The target was a cupin domain-containing protein from a Chloroflexota bacterium, possibly one domain of a longer chain.

Target sequence: MDVANRTTVGPLDLSKKNAEERKNGTFPAGDRKLWLLASGQRVQMVELQLQKGFFRPTHSHPEHESIGYVVSGRLQMMIDGKEYTLGPGDAWHHRIGVDHWTRALEDSVAVEIHSPPRPDLLPD

Starting minibinder, 76 residues: GPPPGMTEAEYRAMLRRYLRNNKVALERFKEDLEQLLDLVRSGEGDDDVREDIADAREFIANTEKSIAFFEAELAK

The two are predicted to dock like this:
């Protein structure tokens, strides 16, 4: 399918992923929803909706990098030891393996692209 | 223990980075909380401020859990 709409693509079930994070010492707070909008051979796009109060503590991804773009709301991120506050129109880059954390200061919507695609977000 | 493909030395280095970053984040969240509590003490605490207090307390608690986890792993 070459085009997608969030309303016809249901949100991913993140329950197994959330449990694995806690097992590895990451204790997220708050709610998030994630839609897999596209997944190609080299790139993958998701939409993130983060409830105010969402927090994902420091972690890293040695298998991919990502870039993101804030559609609405307000996020705070630590990336490689530096803190940033991002609003609509701001973008971020998480290099491969970089330590980062994220919290939502407001209900927020963002788009994130992963390269290469994350296999853990693909349907079984 | 270290995930497959990671040496013990690499794993411990990762844990020390995570621990350092979480301790910095913890201090930031504690500073946020103190600023919010000062607003309440000065009579400027509305419902939004009280909601932000609850969020900061949860951020602190979850960060403390991560710190305890990483300290326990490093002690092994």
């Amino acid at each position: 399918m070459d085009v997608a709409n969030r309303t016809t693509v249901g949100p991913l079930d993140l329950s197994k992923k959330n449990a694995e994070e806690r097992k590895n010492g990451t204790f997220p707070a708050g709610d998030r929803k994630l839609w897999l909008l596209a997944s190609g051979q080299r790139v993958q796009m998701v939409e993130l909706q983060l409830q105010k109060g969402f927090f994902r503590p420091t972690h890293s991804h040695p298998e991919h990098e990502s870039i993101g773009y804030v559609v609405s709301g307000r996020l705070q991120m630590m990336i490689d030891g530096k803190e940033y506050t991002l609003g609509p129109g701001d973008a971020w880059h998480h290099r491969i393996g970089v330590d980062h954390w994220t919290r939502a200061l407001e209900d927020s919507v963002a788009v994130e692209i992963h390269s290469p695609p994350r296999p853990d977000l693909l349907p079984d | 223990g270290p995930p497959p493909g990671m040496t013990e030395a690499e794993y411990r280095a990762m844990l020390r980075r995570y621990l350092r970053n979480n301790k910095v984040a913890l201090e930031r969240f504690k500073e946020d909380l103190e600023q919010l509590l000062d607003l309440v003490r000065s009579g400027e605490g509305d419902d939004d401020v009280r909601e932000d207090i609850a969020d900061a307390r949860e951020f602190i608690a979850n960060t403390e859990k991560s710190i305890a986890f990483f300290e326990a792993e490093l002690a092994k």

The target site combined strand residues, including Phe55, Glu83, Trp101 and Arg103, with surrounding loops. Binder helix 1 reached from the target's Thr58–Ser60 loop and Asp99 across the strands, while helix 2 ran from target Lys52 to the Gly25–Ala29 loop. All structures and binding changes below were computed by a predictive model, and none was measured.

## Design 1: Phe29Tyr

Phe29, on binder helix 1, lay against target Phe55, Trp101 and Arg103. Phe29Tyr was flagged for a possible large loss of affinity. The model could not place the variant reliably; perhaps this largely nonpolar contact left no room or partner for a hydroxyl.

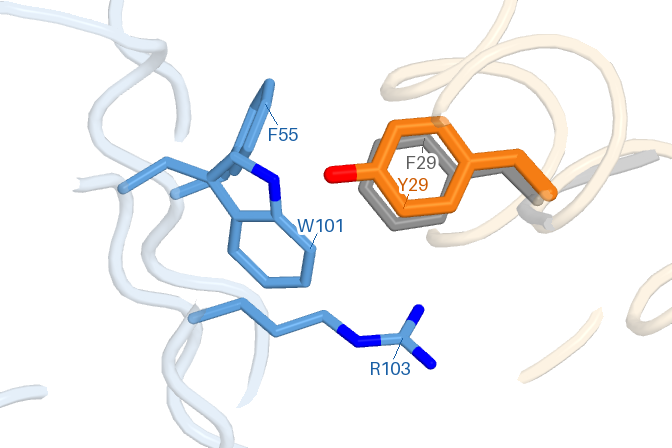
Phe29Tyr overlaid on the earlier pose beside target Phe55, Trp101 and Arg103, with the old side chain gray, the new orange and target residues blue. In every panel, a dashed line is a polar contact in that particular model; only those that persist from model to model count as bonds in the text.

## Design 2: Phe29Leu and Glu58Gln

Leucine replaced the same binder ring, and glutamine replaced Glu58, which touched target Ala29 from helix 2. The pair left the predicted hold far looser than that of the running best. No dependable complex emerged, and this design alone could not separate the edits.

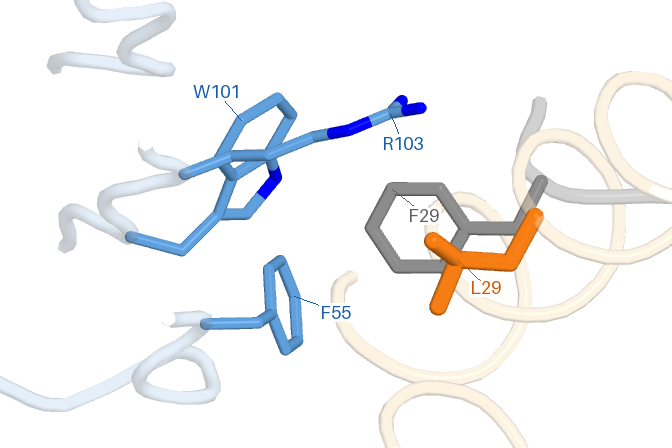
Phe29Leu with target Phe55, Trp101 and Arg103.

## Design 3: Asp52Tyr

Binder Asp52, on helix 2, formed a salt bridge with target Lys52. The predicted outcome of Asp52Tyr was a large loss of affinity. Its position on the target was uncertain, plausibly because a bulky neutral ring could not replace the charge pair.

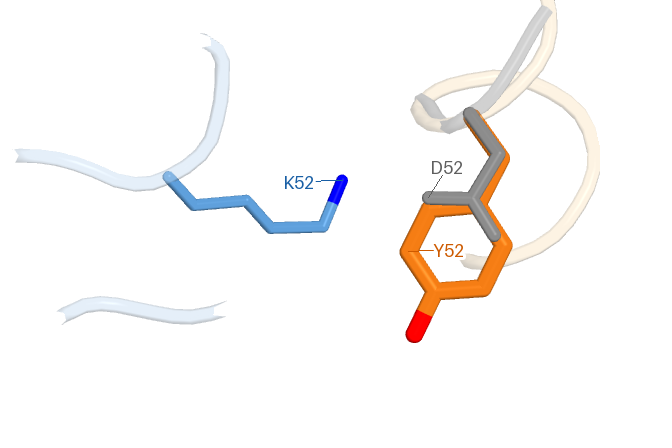
Asp52Tyr overlaid on the earlier pose beside target Lys52.

## Design 4: Phe69Thr

Binder Phe69, late in helix 2, rested on target Asn24 and Gly25. With Phe69Thr, modelled binding stayed about where it was. Threonine kept the Gly25 contact, and binder Asn22 gained hydrogen bonds to target Thr58, so the ring appeared dispensable. The edit was not kept.

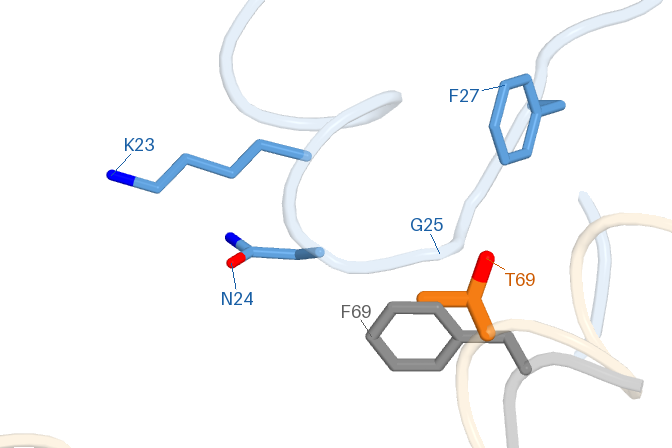
Phe69Thr with target Lys23, Asn24, Gly25 and Phe27.

## Design 5: Arg28Gln

Arg28, on binder helix 1, paired with target Glu83 but also sat near the like charge of target Arg103. Arg28Gln was flagged for a possible loss of affinity. No reliable arrangement was found, suggesting that the salt bridge outweighed any repulsion.

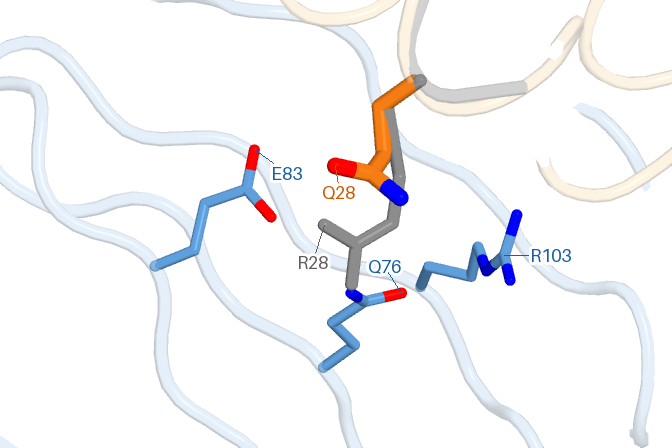
Arg28Gln with target Gln76, Glu83 and Arg103.

## Design 6: Phe29Met

Flexible methionine replaced the binder ring lying on target Phe55, Trp101 and Arg103. Phe29Met left the computed hold much looser. The binding geometry was unresolved, and hydrophobicity alone seemed insufficient at this position.

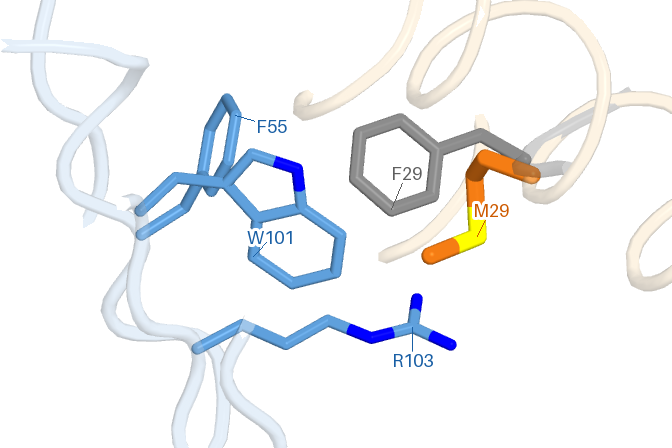
Phe29Met overlaid on the earlier pose beside target Phe55, Trp101 and Arg103.

## Design 7: Phe29Leu

Leucine now replaced binder Phe29, on the same target patch, as the sole edit. The prediction was a large loss of affinity. Again the binder had no trustworthy placement, so this edit sufficed to explain design 2. Taken with tyrosine and methionine, it implied a need for a flat ring without a polar tip.

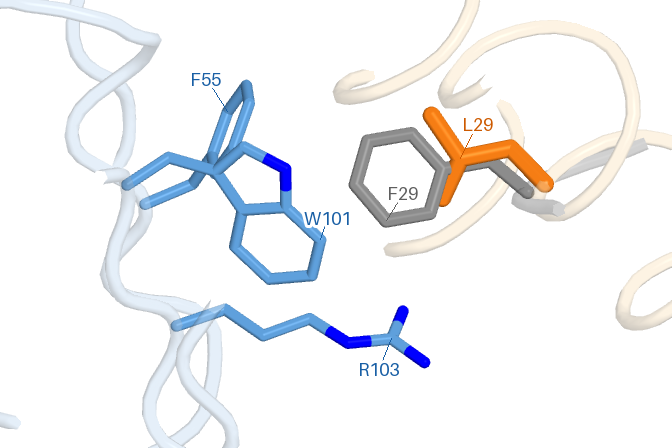
Phe29Leu overlaid on the earlier pose beside target Phe55, Trp101 and Arg103.

## Design 8: Asp55Asn

Asp55, on binder helix 2, formed a salt bridge with target Lys52 and touched target Gly53. With Asp55Asn, predicted binding improved, making this the running best. Asparagine retained the Gly53 contact, while binder Glu51 took up a bridge to the lysine. Removing one charge may have relieved crowding among the binder's acidic residues.

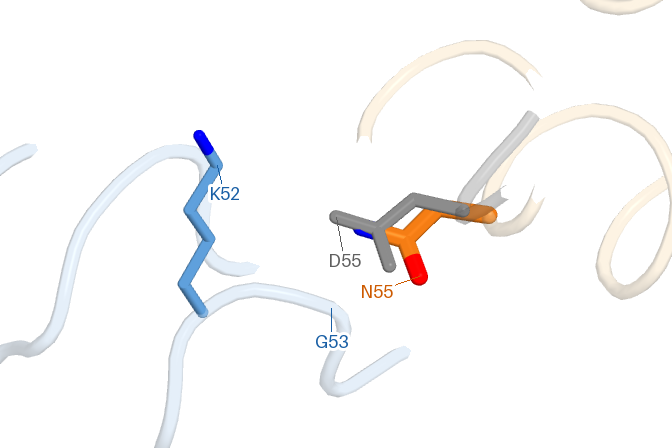
Asp55Asn with target Lys52 and Gly53.

## Design 9: Asn21Tyr and Phe59Met

Binder Asn21, on helix 1, touched target Thr58 and Met78 and hydrogen-bonded to Asp99; binder Phe59, on helix 2, covered target Gly53, Phe55 and Arg103. The pair was flagged for a possible affinity gain and carried forward.

Tyr21 gave up the hydrogen bond but spread across target Thr58, Met78, Gly81 and Asp99, while Met59 kept Phe55 and Arg103. Binder Asn22 gained hydrogen bonds to target Thr58, and binder Ser66 to the target's Phe27 backbone. Broader packing or a better seating of the helices may have helped, but neither edit could be credited alone.

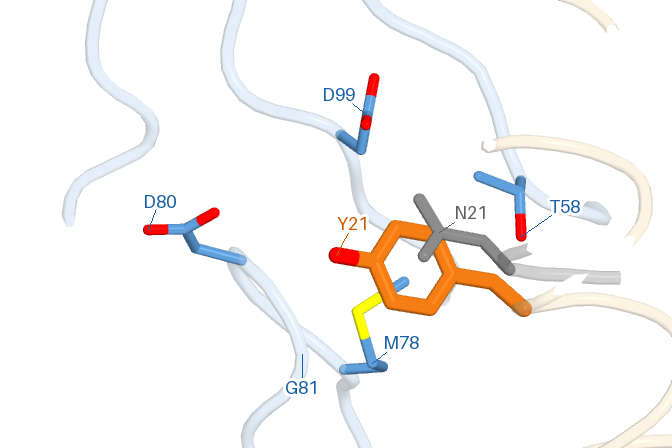
Asn21Tyr with target Thr58, Met78, Asp80, Gly81 and Asp99.

## Design 10: Tyr18Asp

Tyr18, on binder helix 1, lay along target Thr58 and His59 and hydrogen-bonded to the backbone and side chain of Ser60. Tyr18Asp left the modelled hold far looser than that of the running best. The complex could not be modelled with confidence; aspartate was probably too short to preserve these contacts, and brought negative charge near target Asp99.

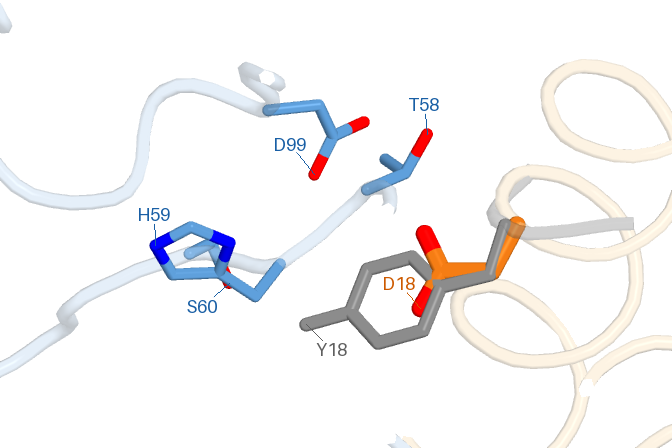
Tyr18Asp overlaid on the earlier pose beside target Thr58, His59, Ser60 and Asp99.

## Design 11: Asn62Ala

Asn62, on binder helix 2, touched target Phe27 and hydrogen-bonded to the Pro28 backbone. The predicted outcome of Asn62Ala was a gain of affinity, and it joined the running best. Alanine met target Ala29, and binder Phe69 reached target Phe27. A small, helix-favoring residue may have fitted this loop well enough to offset the lost hydrogen bond.

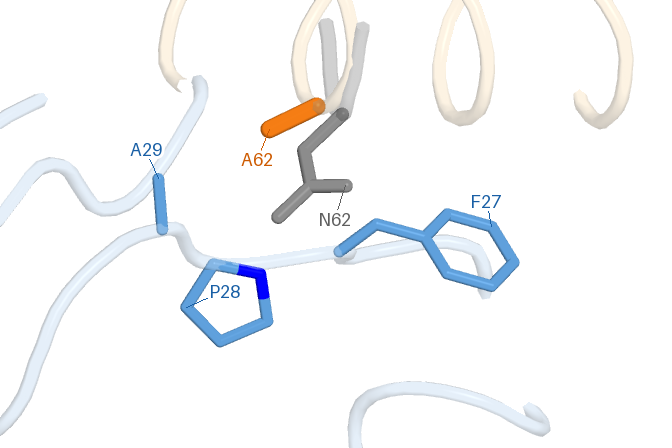
Asn62Ala with target Phe27, Pro28 and Ala29.

## Design 12: Asp32Glu

Binder Asp32, on helix 1, formed a salt bridge with target Arg103. With Asp32Glu, computed binding was essentially unchanged. The longer acid kept the bridge, suggesting that either length could reach the arginine. The edit was set aside.

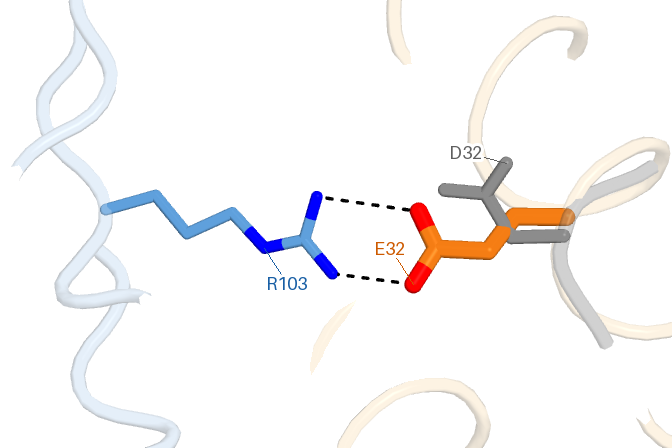
Asp32Glu with target Arg103.

## Design 13: Asn55Asp and Lys65Ile

On binder helix 2, Asn55 touched target Gly53 and Lys65 lay on target Phe27. The combined edits were flagged for a possible affinity loss. Both contacts persisted, but Asp55 did not recover its salt bridge, and binder Ser66 lost its hydrogen bond to the target's Phe27 backbone. A cost from the restored charge would agree with design 8, although isoleucine may also have contributed.

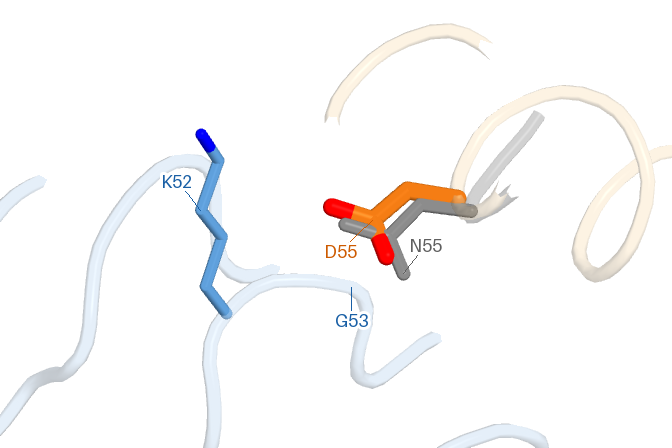
Asn55Asp with target Lys52 and Gly53.

## Design 14: Asp52Phe

Binder Asp52 still paired with target Lys52. Asp52Phe left the predicted hold looser than that of the running best. The ring leaned on the lysine but could not complement its charge, which, together with the tyrosine variant, pointed to a preference for an acid.

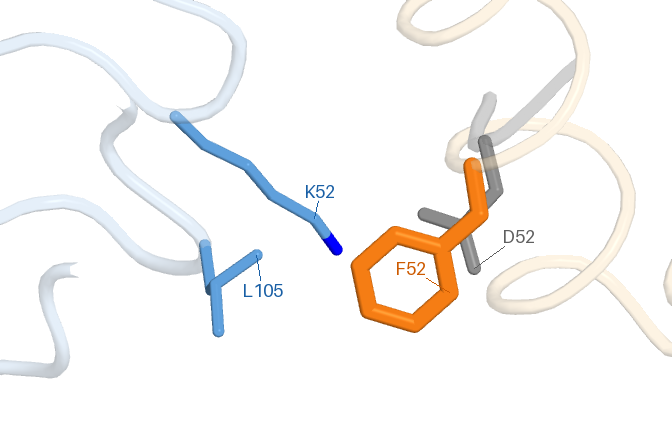
Asp52Phe with target Lys52 and Leu105.

## Design 15: Leu37His

Leu37, on binder helix 1, made no consistent contact with the target. The prediction for Leu37His was no real change in affinity, and it was not retained. Histidine also stayed clear of the target. The bridge from binder Glu51 to target Lys52 disappeared, apparently at little cost.

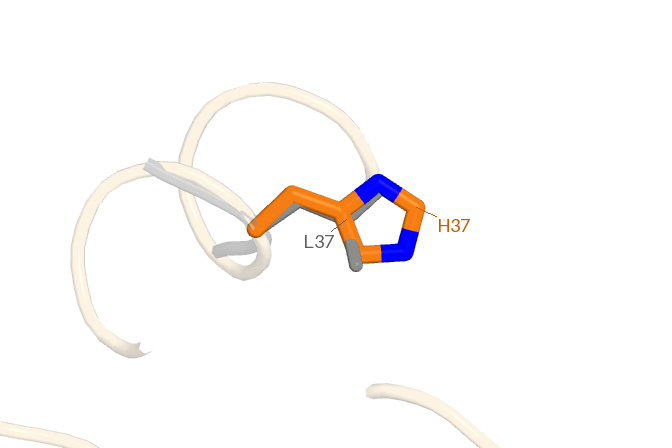
Leu37His, with no target residue close enough to be drawn.

## Design 16: Phe70Pro

Phe70, near the end of binder helix 2, touched target Gly25. With Phe70Pro, modelled binding held roughly level, and the running best stood. That contact vanished, as did the hydrogen bond from binder Ser66 to the same glycine. Proline tends to disrupt helices, so its tolerance suggested that this end contributed little.

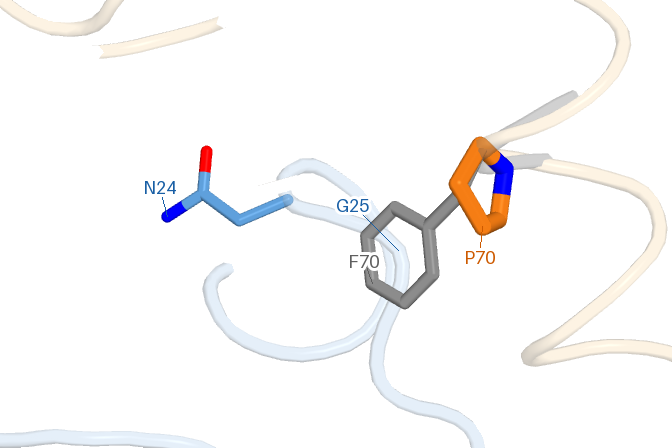
Phe70Pro with target Asn24 and Gly25.

## Design 17: Tyr21Asn and Met59Phe

These edits restored the starting residues where binder Tyr21 covered target Thr58, Met78, Gly81 and Asp99, and binder Met59 met target Phe55 and Arg103. They were flagged for a possible loss of affinity. Asn21 regained its hydrogen bond but lost target Gly81, Phe59 touched target Gly53 again, and binder Arg28 returned near target Arg103. This supported the pair from design 9, again without separating its members.

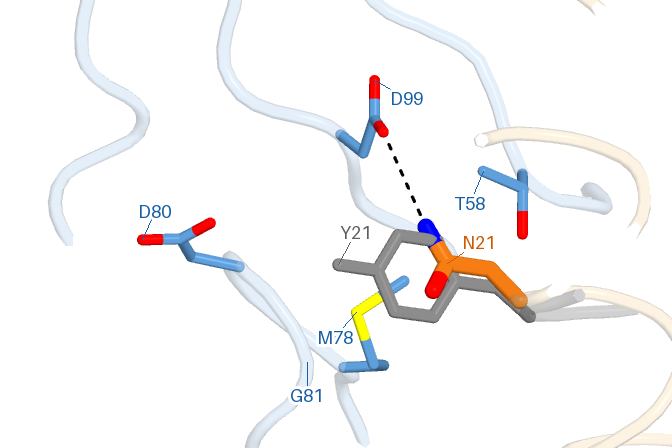
Tyr21Asn with target Thr58, Met78, Asp80, Gly81 and Asp99.

## Design 18: Asn22Arg

Asn22, on binder helix 1, hydrogen-bonded to the backbone and side chain of target Thr58. Asn22Arg left the expected hold much looser. No credible docking resulted, probably because a long, charged side chain could not reproduce the compact amide's close fit.

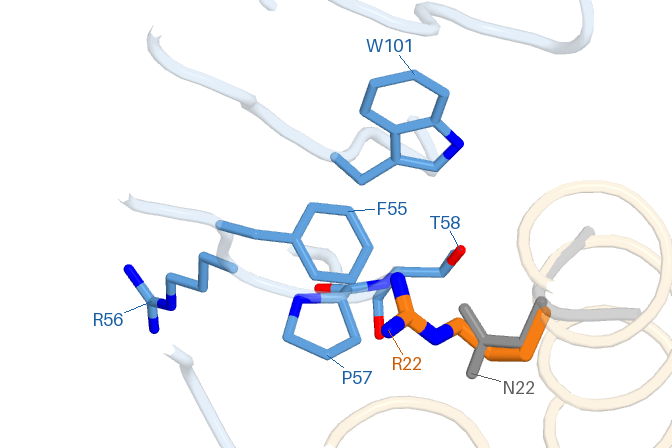
Asn22Arg overlaid on the earlier pose beside target Phe55, Arg56, Pro57, Thr58 and Trp101.

## Design 19: Asp32Glu and Ala56His

Binder Asp32 paired with target Arg103, whereas Ala56, on binder helix 2, had no lasting target contact. The predicted outcome was a gain of affinity, and both edits were kept. Glu32 maintained the salt bridge, and His56 added a hydrogen bond to the same arginine. Since Asp32Glu alone had been neutral, histidine was the likelier cause, although the two may have cooperated.

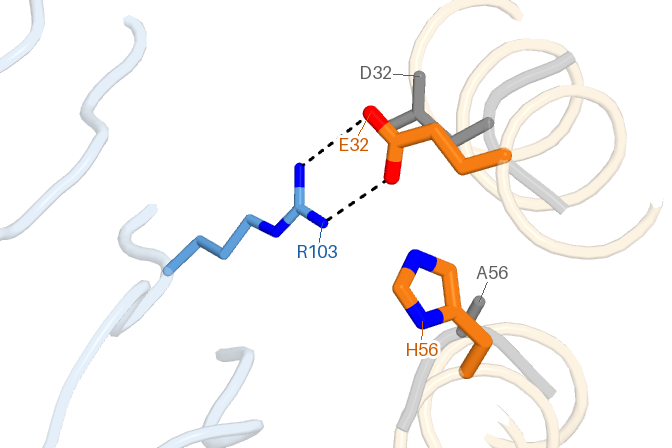
Asp32Glu and Ala56His with target Arg103.

## What the predictions favored

Design 19 was the best overall, with a confidently modelled interface and far better predicted binding than the start. It carried Asn21Tyr, Asp32Glu, Asp55Asn, Ala56His, Phe59Met and Asn62Ala.

Final sequence: GPPPGMTEAEYRAMLRRYLRYNKVALERFKEELEQLLDLVRSGEGDDDVREDIANHREMIAATEKSIAFFEAELAK

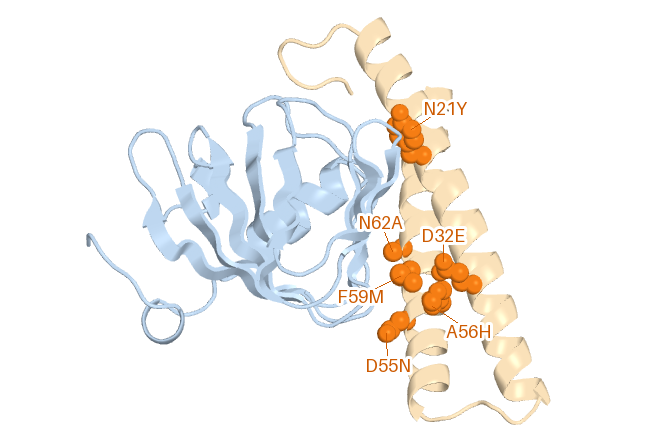
The final complex, with the target pale blue, the binder pale orange and side chains differing from the start as orange spheres.

On binder helix 1, the predictions favored phenylalanine at 29 against target Phe55 and Arg103, tyrosine at 18 and asparagine at 22 along the target's Thr58–Ser60 loop, and arginine at 28 opposite target Glu83. Tyrosine at 21 was favored in combination with methionine at 59.

On helix 2, they favored an acid at 52 for target Lys52, a neutral amide at 55 and a small residue at 62. Target Arg103 was best served by a histidine at binder position 56 alongside an acid at 32. Binder positions 37, 69 and 70 tolerated the changes tested. The edits to avoid were tyrosine or aliphatic replacements at 29, aromatic rings at 52, aspartate at 18, arginine at 22 and removal of the positive charge at 28.